# Mutating a minibinder against acyl carrier protein

The target is acyl carrier protein from a Gammaproteobacteria bacterium.

Target sequence: MSQQIEDYIVTHIAERRGIAEGEVDRQADMFENGYIDSLAVFNMILLLEERFGVRLTEQTLVDPSIYTVHGLAATIGRQIAGT

Starting binder: SGRLTESEREERVREAAEEFAELWDALQREKEEAIREAREAGASEEEIEEIRDQFERMGRLIQRFGRVLEEGGDEQLEAALKLLRN

Here is the predicted structure of the unmutated complex.
């Protein structure tokens, strides 16, 4: 499940940036690497909530773990498992 | 993250409000640009309304985030500022 979610996020970033999916470092901070800005991250979170049927808590939205592709996907995966 | 003095917390809240306002303004600009581009591409009014609905949902998500800024502790405030500033 997390891998499927990671792949979805990577596809979104790659399309937005015009780069190959393999160029996306899933462990790197997405903001520091210029993959995404603040408005774009909220759009992606909305897409993930709708795509995977989850609703992130306010505390989760400020958790540093969501700054990486891997961490965001793991967070979504935990929410799915908890439903 | 360390504990903030009352004065430091007030300054961080003010900064967060400014960054939130800038994010909100950016959302509105992106919405209008998306609608303009869709109309130029020949989108139907139904397609335009779908774009509006998407931006309204995103606006509500951003407002949920804003509640953390009002209700959270010092660590949540600092984390929120990092997100808002990117």
């Amino acid at each position: 499940m997390s891998q499927q979610i990671e792949d979805y996020i990577v596809t979104h970033i790659a399309e937005r940036r015009g780069i190959a999916e393999g160029e996306v470092d899933r462990q790197a901070d997405m903001f520091e690497n210029g993959y995404i800005d603040s408005l774009a991250v909220f759009n992606m979170i909305l897409l993930l909530e709708e795509r995977f049927g989850v609703r992130l808590t306010e505390q989760t939205l400020v958790d540093p773990s969501i700054y990486t592709v891997h961490g965001l996907a793991a967070t979504i995966g935990r929410q799915i498992a908890g439903t | 993250s360390g504990r903030l003095t009352e004065s430091e917390r007030e300054e961080r809240v003010r900064e967060a409000a400014e960054e939130f306002a800038e994010l909100w303004d950016a959302l509105q600009r992106e919405k209008e640009e998306a609608i303009r581009e869709a109309r130029e591409a020949g989108a139907s009014e139904e397609e335009i309304e779908e774009i509006r609905d998407q931006f309204e949902r995103m606006g509500r998500l951003i407002q949920r985030f804003g509640r953390v800024l009002e209700e959270g502790g010092d660590e949540q405030l600092e984390a929120a500022l990092k997100l808002l500033r990117n």

All structures and binding effects here come from computation, not measurement.

## Ala26 to Leu and Leu83 to Ala

The binder's Ala26 (helix 1) grazes target Leu39, while its Leu83 (helix 3) rests on target Phe31 and Tyr67. Do these mutations compromise recognition of the target?

Yes, predicted recognition suffers. Leu26 reaches target Leu39, but Ala83 loses target Phe31, a plausible hydrophobic cost. The parent sequence, the best so far, changes only when a design beats it.

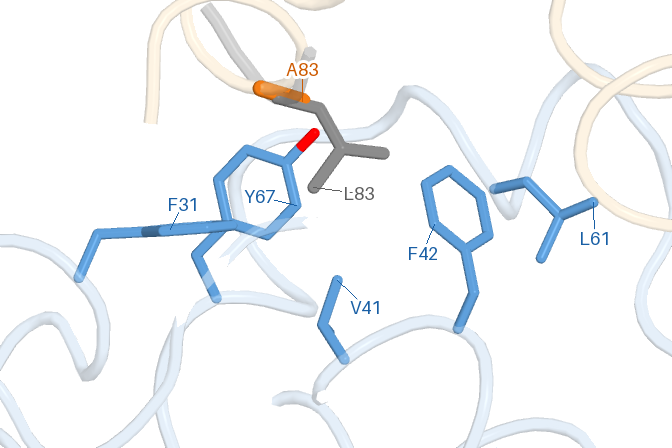
Leu83 to Ala near target Phe31 and Tyr67, with the old side chain gray, the new orange and target residues blue. In every panel, a dashed line is a polar contact in that particular model; the text goes by what most predictions agree on, which may be fewer bonds.

## Ala26 to Leu, Met58 to Ile and Leu84 to Phe

Binder Ala26 skims target Leu39, Met58 (helix 2) lies against target Leu39 and Asn43, and Leu84 (helix 3) hydrogen-bonds through its backbone to target Ser38. How do these mutations alter recognition?

Predicted recognition is essentially unchanged. Leu26 gains target Leu39 as Ile58 loses it, and Phe84 adds target Phe42. Gains and losses may cancel.

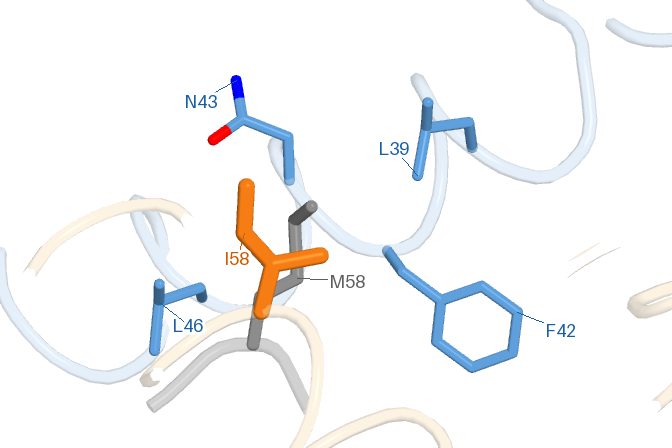
Met58 to Ile near target Leu39 and Asn43.

## Arg64 to Gly

Binder Arg64 (helix 2) forms a salt bridge with target Glu49 and hydrogen-bonds to the target's Leu56 backbone, despite lying against the like-charged target Arg55. Would this mutation mature affinity?

No, it erodes predicted affinity. Glycine loses those contacts, and binder Arg57's salt bridge to target Glu50 also disappears. Arginine's long, charged side chain apparently outweighs any repulsion.

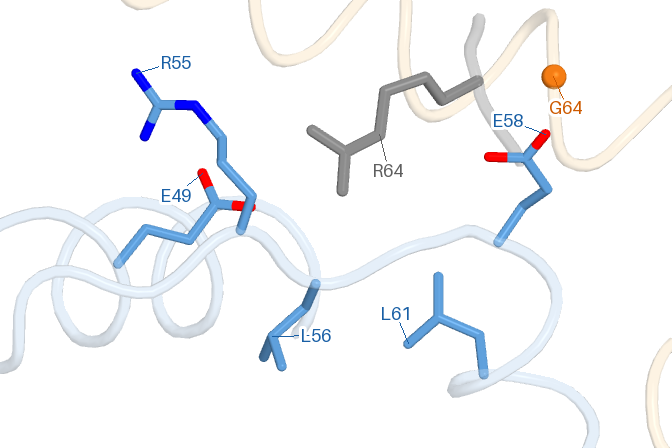
Arg64 to Gly near target Glu49, Arg55 and Leu56.

## Leu61 to Trp and Arg64 to Met

Binder Leu61 (helix 2) nestles among the target's Phe42, Ile45, Leu46 and Leu61, while binder Arg64 pairs with target Glu49. Before this design is ordered, would it hurt binding?

Yes, predicted binding suffers, and no reliable pose emerges. Tryptophan may crowd the hydrophobic patch, and methionine cannot form a salt bridge.

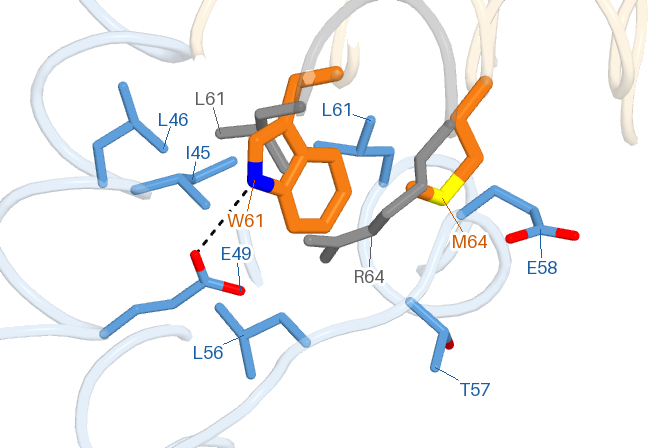
Leu61 to Trp and Arg64 to Met near target Ile45, Leu46 and Glu49.

## Arg57 to Leu, Ala79 to Trp and Lys82 to Phe

Binder Arg57 (helix 2) pairs with target Glu50. In helix 3, Ala79 touches target Val62 and Tyr67, and Lys82 pairs with target Asp29. Do these mutations compromise recognition?

Yes, predicted recognition falls sharply. The pose is too uncertain to read, but removing two salt bridges while adding bulk could explain it.

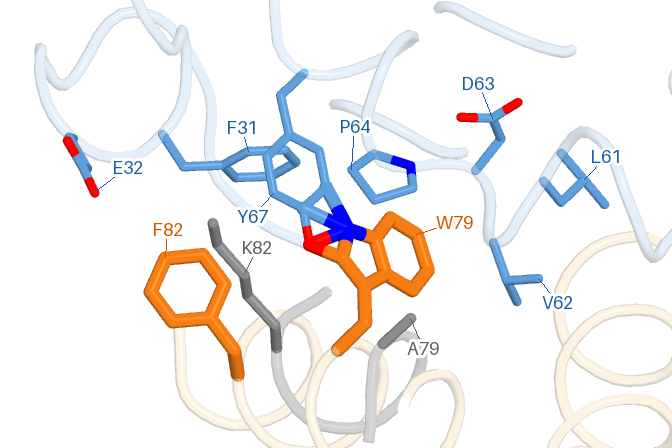
Ala79 to Trp and Lys82 to Phe near target Phe31, Val62 and Tyr67.

## Leu27 to Phe, Ile62 to Tyr and Ala80 to Ile

Binder Leu27 (helix 1) contacts target Leu39, Ile62 (helix 2) contacts target Phe42, and Ala80 (helix 3) brushes target Val62. How does recognition respond?

Predicted recognition becomes much worse, with no dependable pose. Three larger side chains may overfill the interface, though none can be singled out.

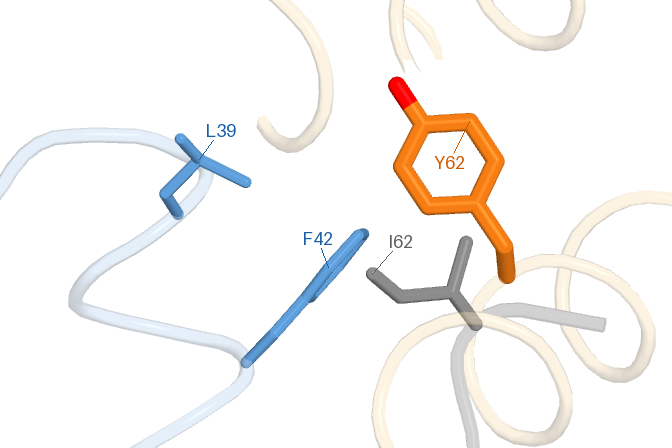
Ile62 to Tyr near target Leu39 and Phe42.

## Asn86 to Gln

Asn86, the binder's last residue, touches target Phe31 and makes backbone hydrogen bonds with target Ser38. Is this an affinity-maturing mutation?

Yes, predicted affinity rises, and Gln86 enters the parent sequence. It retains both target partners with less backbone bonding, so the contacts do not explain the gain.

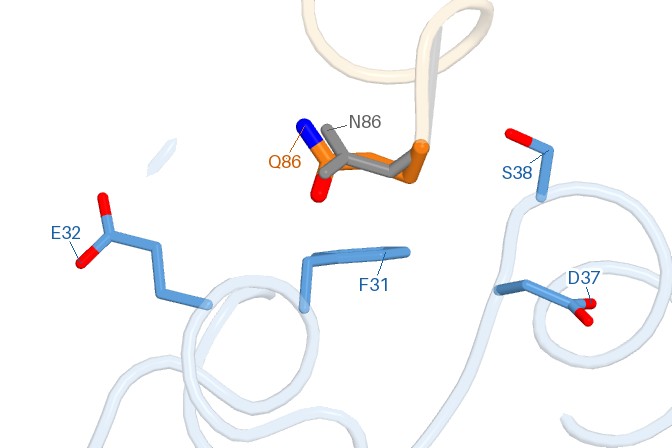
Asn86 to Gln near target Phe31 and Ser38.

## Gln76 to Met and Ala79 to Gly

In the binder's helix 3, Gln76 and Ala79 both contact target Val62, and Ala79's backbone bonds to target Tyr67. Would ordering this pair cost any binding?

No, it is predicted to help, and both mutations are kept. Met76 spreads across target Glu58, Gln59 and Val62, while Gly79 withdraws to glancing contact. Methionine's flexible, nonpolar reach may be responsible, but its effect is not isolated.

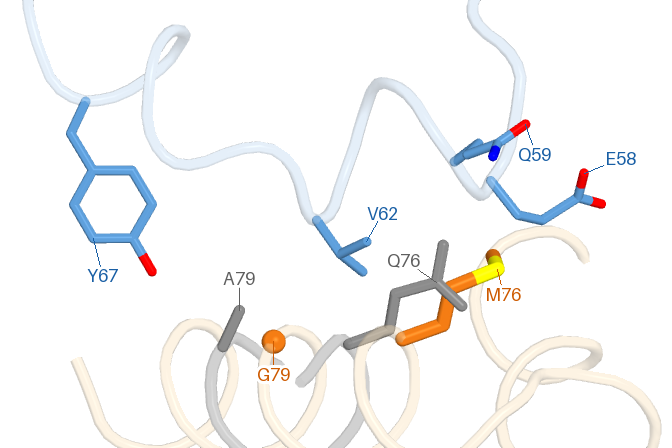
Gln76 to Met and Ala79 to Gly near target Glu58, Gln59 and Val62.

## Glu6 to Pro, Met58 to Ile and Ile62 to Met

Binder Glu6 (helix 1) has no lasting target contact, Met58 meets target Leu39 and Asn43, and Ile62 meets target Phe42. Do these mutations compromise recognition?

No, predicted recognition improves, and all three join the parent sequence. Pro6 stays off the interface, Ile58 retains only target Asn43, and Met62 keeps target Phe42. No new contact accounts for the improvement.

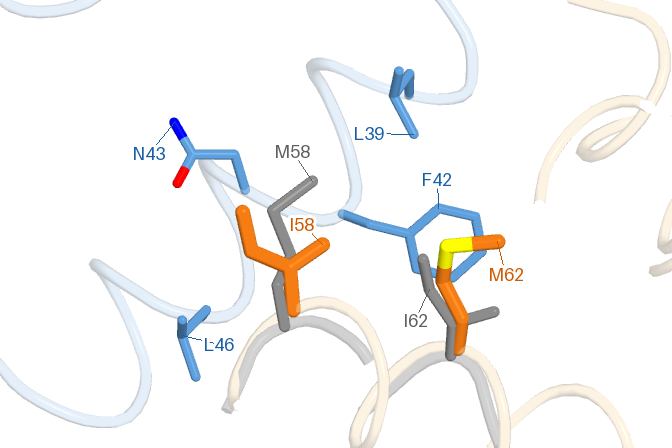
Met58 to Ile and Ile62 to Met near target Phe42 and Asn43.

## Glu30 to Val, Arg57 to Ser and Ala80 to Leu

Binder Glu30 (helix 1) leans on target Leu39, Arg57 contacts target Leu46 and Glu50, and Ala80 grazes target Val62. How do these mutations alter recognition?

Predicted recognition worsens. Leu80 reaches target Leu61, but Val30 pulls back and Ser57 loses the salt bridge to target Glu50. Shortening those two side chains probably outweighs the added packing.

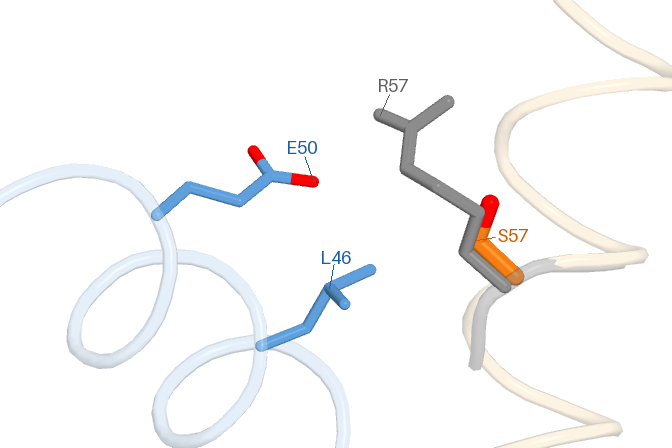
Arg57 to Ser near target Leu46 and Glu50.

## Leu27 to His and Lys82 to Gln

Binder Leu27 sits against target Leu39, and binder Lys82 against target Tyr67. Would this pair mature affinity?

No, predicted affinity stays about flat. Both replacements keep their partners, suggesting that these positions tolerate different chemistry.

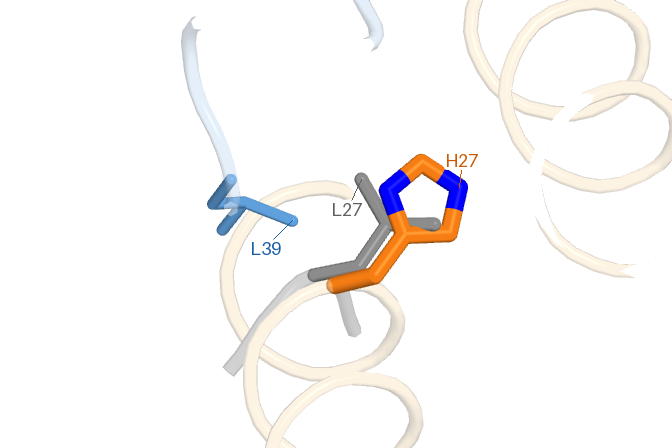
Leu27 to His beside target Leu39.

## Gln54 to Glu, Phe65 to Val and Leu83 to Tyr

In the binder's helix 2, Gln54 hydrogen-bonds to target Asn43, and Phe65 covers target Phe42, Leu61 and Val62. Binder Leu83 contacts target Phe31 and Tyr67. Would this design hurt binding if ordered?

Yes, predicted binding suffers badly. Glu54 loses its hydrogen bond and Val65 loses target Val62. Tyr83 trades target Tyr67 for several neighbours, including Val41 and Phe42, but other binder contacts vanish, including Arg57's salt bridge. The new packing may unseat the rest.

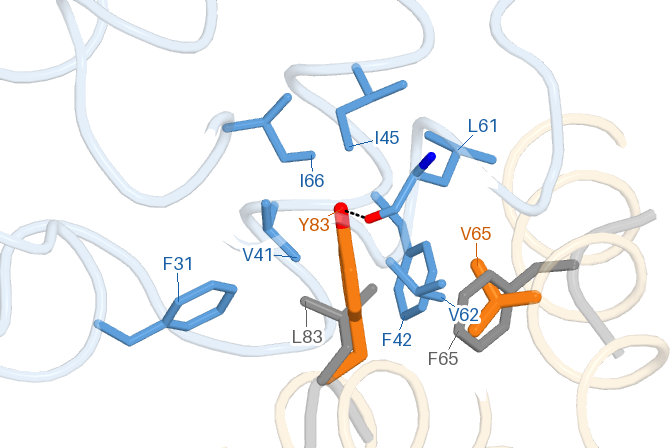
Leu83 to Tyr and Phe65 to Val near target Phe42, Leu61 and Val62.

## Arg64 to Gln and Met76 to Ser

Binder Arg64 bonds with target Glu49 and Leu56, while Met76 spans target Glu58, Gln59 and Val62. Do these mutations compromise recognition?

Yes, predicted recognition drops steeply. Gln64 only skims target Glu58, and Ser76 only skims target Val62. Lost charge and lost packing probably both matter.

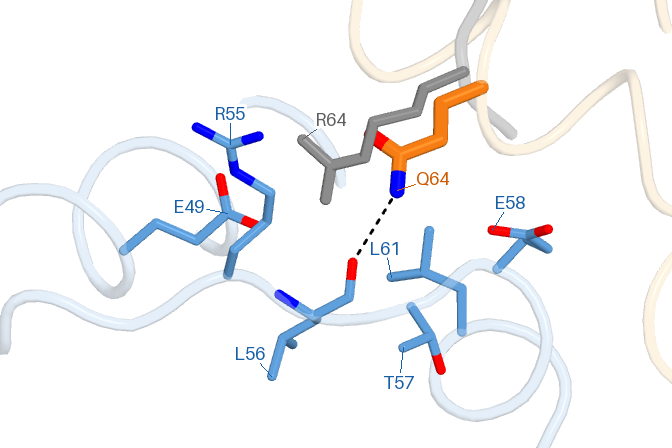
Arg64 to Gln near target Glu49, Leu56 and Glu58.

## Leu23 to Thr, Met62 to Phe and Phe65 to Trp

Binder Leu23 (helix 1) fits against target Ser38, Leu39 and Phe42, and binder Met62 and Phe65 also touch that Phe42. How does recognition change?

Predicted recognition is far worse. Both new rings preserve their contacts, but Thr23 hardly reaches the target, and binder residues 83, 84 and 86 lose their backbone bonds to target Ser38. The smaller, polar threonine is a suspect.

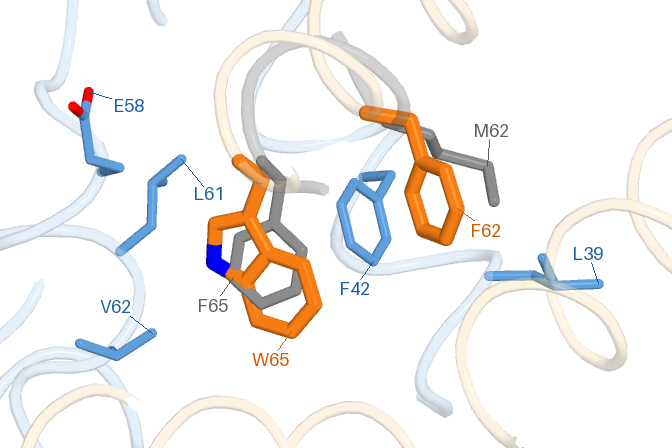
Phe65 to Trp and Met62 to Phe near target Phe42, Leu61 and Val62.

## Phe65 to Val

Binder Phe65 spans target Phe42, Leu61 and Val62. Would this mutation alone mature affinity?

No, predicted affinity declines. Val65 loses target Val62, and binder Leu83 and Leu84 each lose a contact, although Arg64 gains a salt bridge with target Glu58. Valine seems too small for this broad hydrophobic patch.

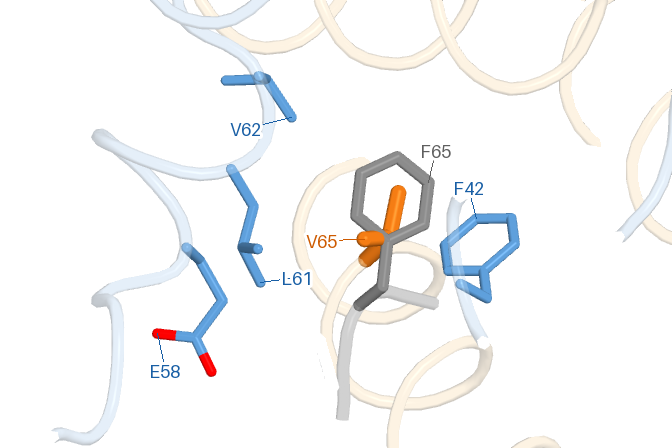
Phe65 to Val near target Phe42, Leu61 and Val62.

## Arg64 to Glu and Gln86 to Met

Binder Arg64 pairs with target Glu49, and Gln86 now rests on target Phe31 and Ser38. Before ordering, should we expect binding to suffer?

Yes, a large loss is predicted. Glu64 gives up arginine's bonds and brings negative charge near target Glu49 and Glu58, the likelier cause. Met86 keeps target Phe31 and the backbone bond to target Ser38.

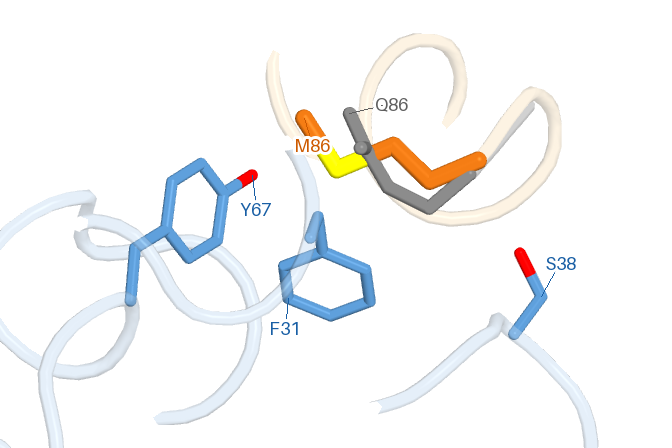
Gln86 to Met near target Phe31 and Ser38.

## Leu23 to Ala

Binder Leu23 contacts target Ser38, Leu39 and Phe42. Does this mutation compromise recognition?

Yes, predicted recognition is severely compromised. Ala23 merely brushes target Leu39, and the same three backbone bonds to target Ser38 vanish as in the Thr23 design. Leucine's bulk probably helps seat the binder's tail.

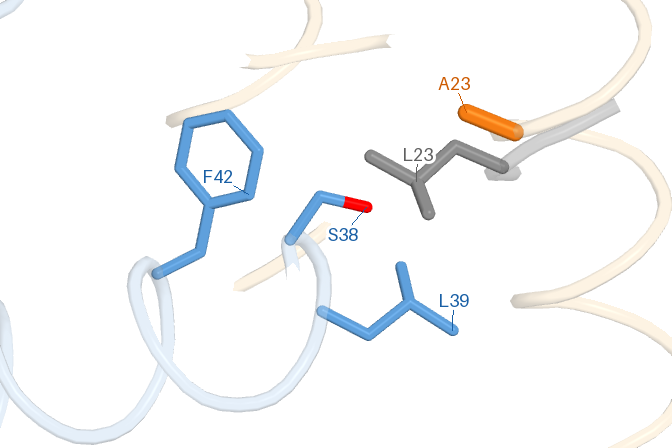
Leu23 to Ala near target Ser38, Leu39 and Phe42.

## Ala26 to Leu and Leu27 to Phe

Binder Ala26 grazes target Leu39, and Leu27 lies against it. How do these mutations alter recognition?

Predicted recognition hardly changes. Both new side chains contact target Leu39, so extra bulk here seems tolerated but unrewarded.

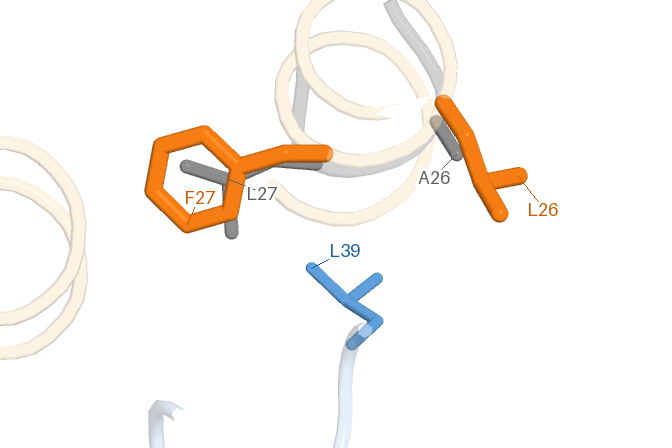
Leu27 to Phe and Ala26 to Leu beside target Leu39.

## Leu84 to Ser and Gln86 to Glu

Binder Leu84 and Gln86 make backbone bonds to target Ser38, and Gln86 also touches target Phe31. Would this pair mature affinity?

No, predicted affinity falls heavily. Ser84 loses its bond, and Glu86 keeps its own but loses its packing. Target Asp37 may repel the added charge, though the two mutations cannot be separated.

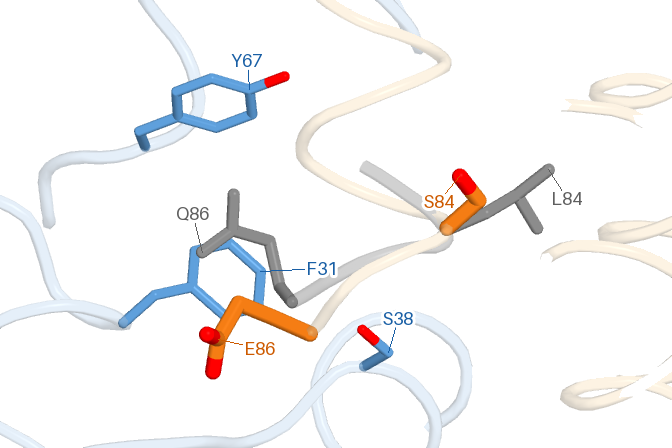
Gln86 to Glu and Leu84 to Ser near target Phe31 and Ser38.

## What the predictions favor

The best design carries Glu6 to Pro, Met58 to Ile, Ile62 to Met, Gln76 to Met, Ala79 to Gly and Asn86 to Gln. Its modelled interface is confident, and it is predicted to bind far better than the starting binder.

Final binder: SGRLTPSEREERVREAAEEFAELWDALQREKEEAIREAREAGASEEEIEEIRDQFERIGRLMQRFGRVLEEGGDEMLEGALKLLRQ

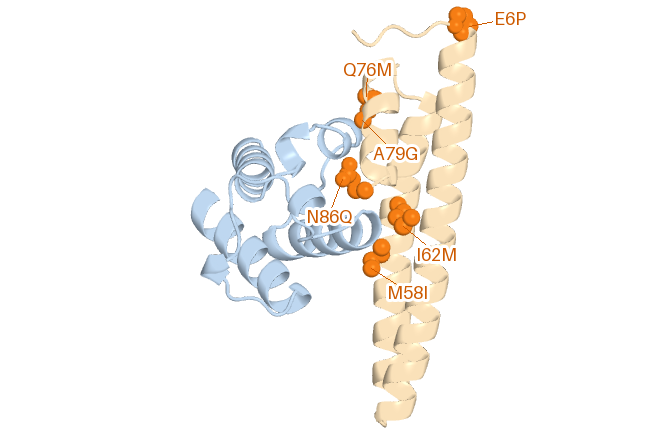
The final complex, with the target pale blue, the binder pale orange and side chains that differ from the start as orange spheres.

The predictions favor well-fitted hydrophobic side chains around the target's Phe42: leucine at binder position 23, phenylalanine at 65 and, on evidence from combined mutations, leucine at 61 and methionine at 62. Binder Met76 extends this cover across target Val62.

At the target's acidic edge, they favor binder Arg64 facing Glu49 and, less certainly, Arg57 facing Glu50. The binder's tail does best with Leu83 against target Phe31 and Tyr67, Gln86 at its end, and backbone bonds to target Ser38 intact.

Binder positions 26, 27 and 82 appear more forgiving. The predictions argue against shrinking binder residues 23 or 65, removing the positive charge at 64, or introducing several bulky side chains near Phe42 at once.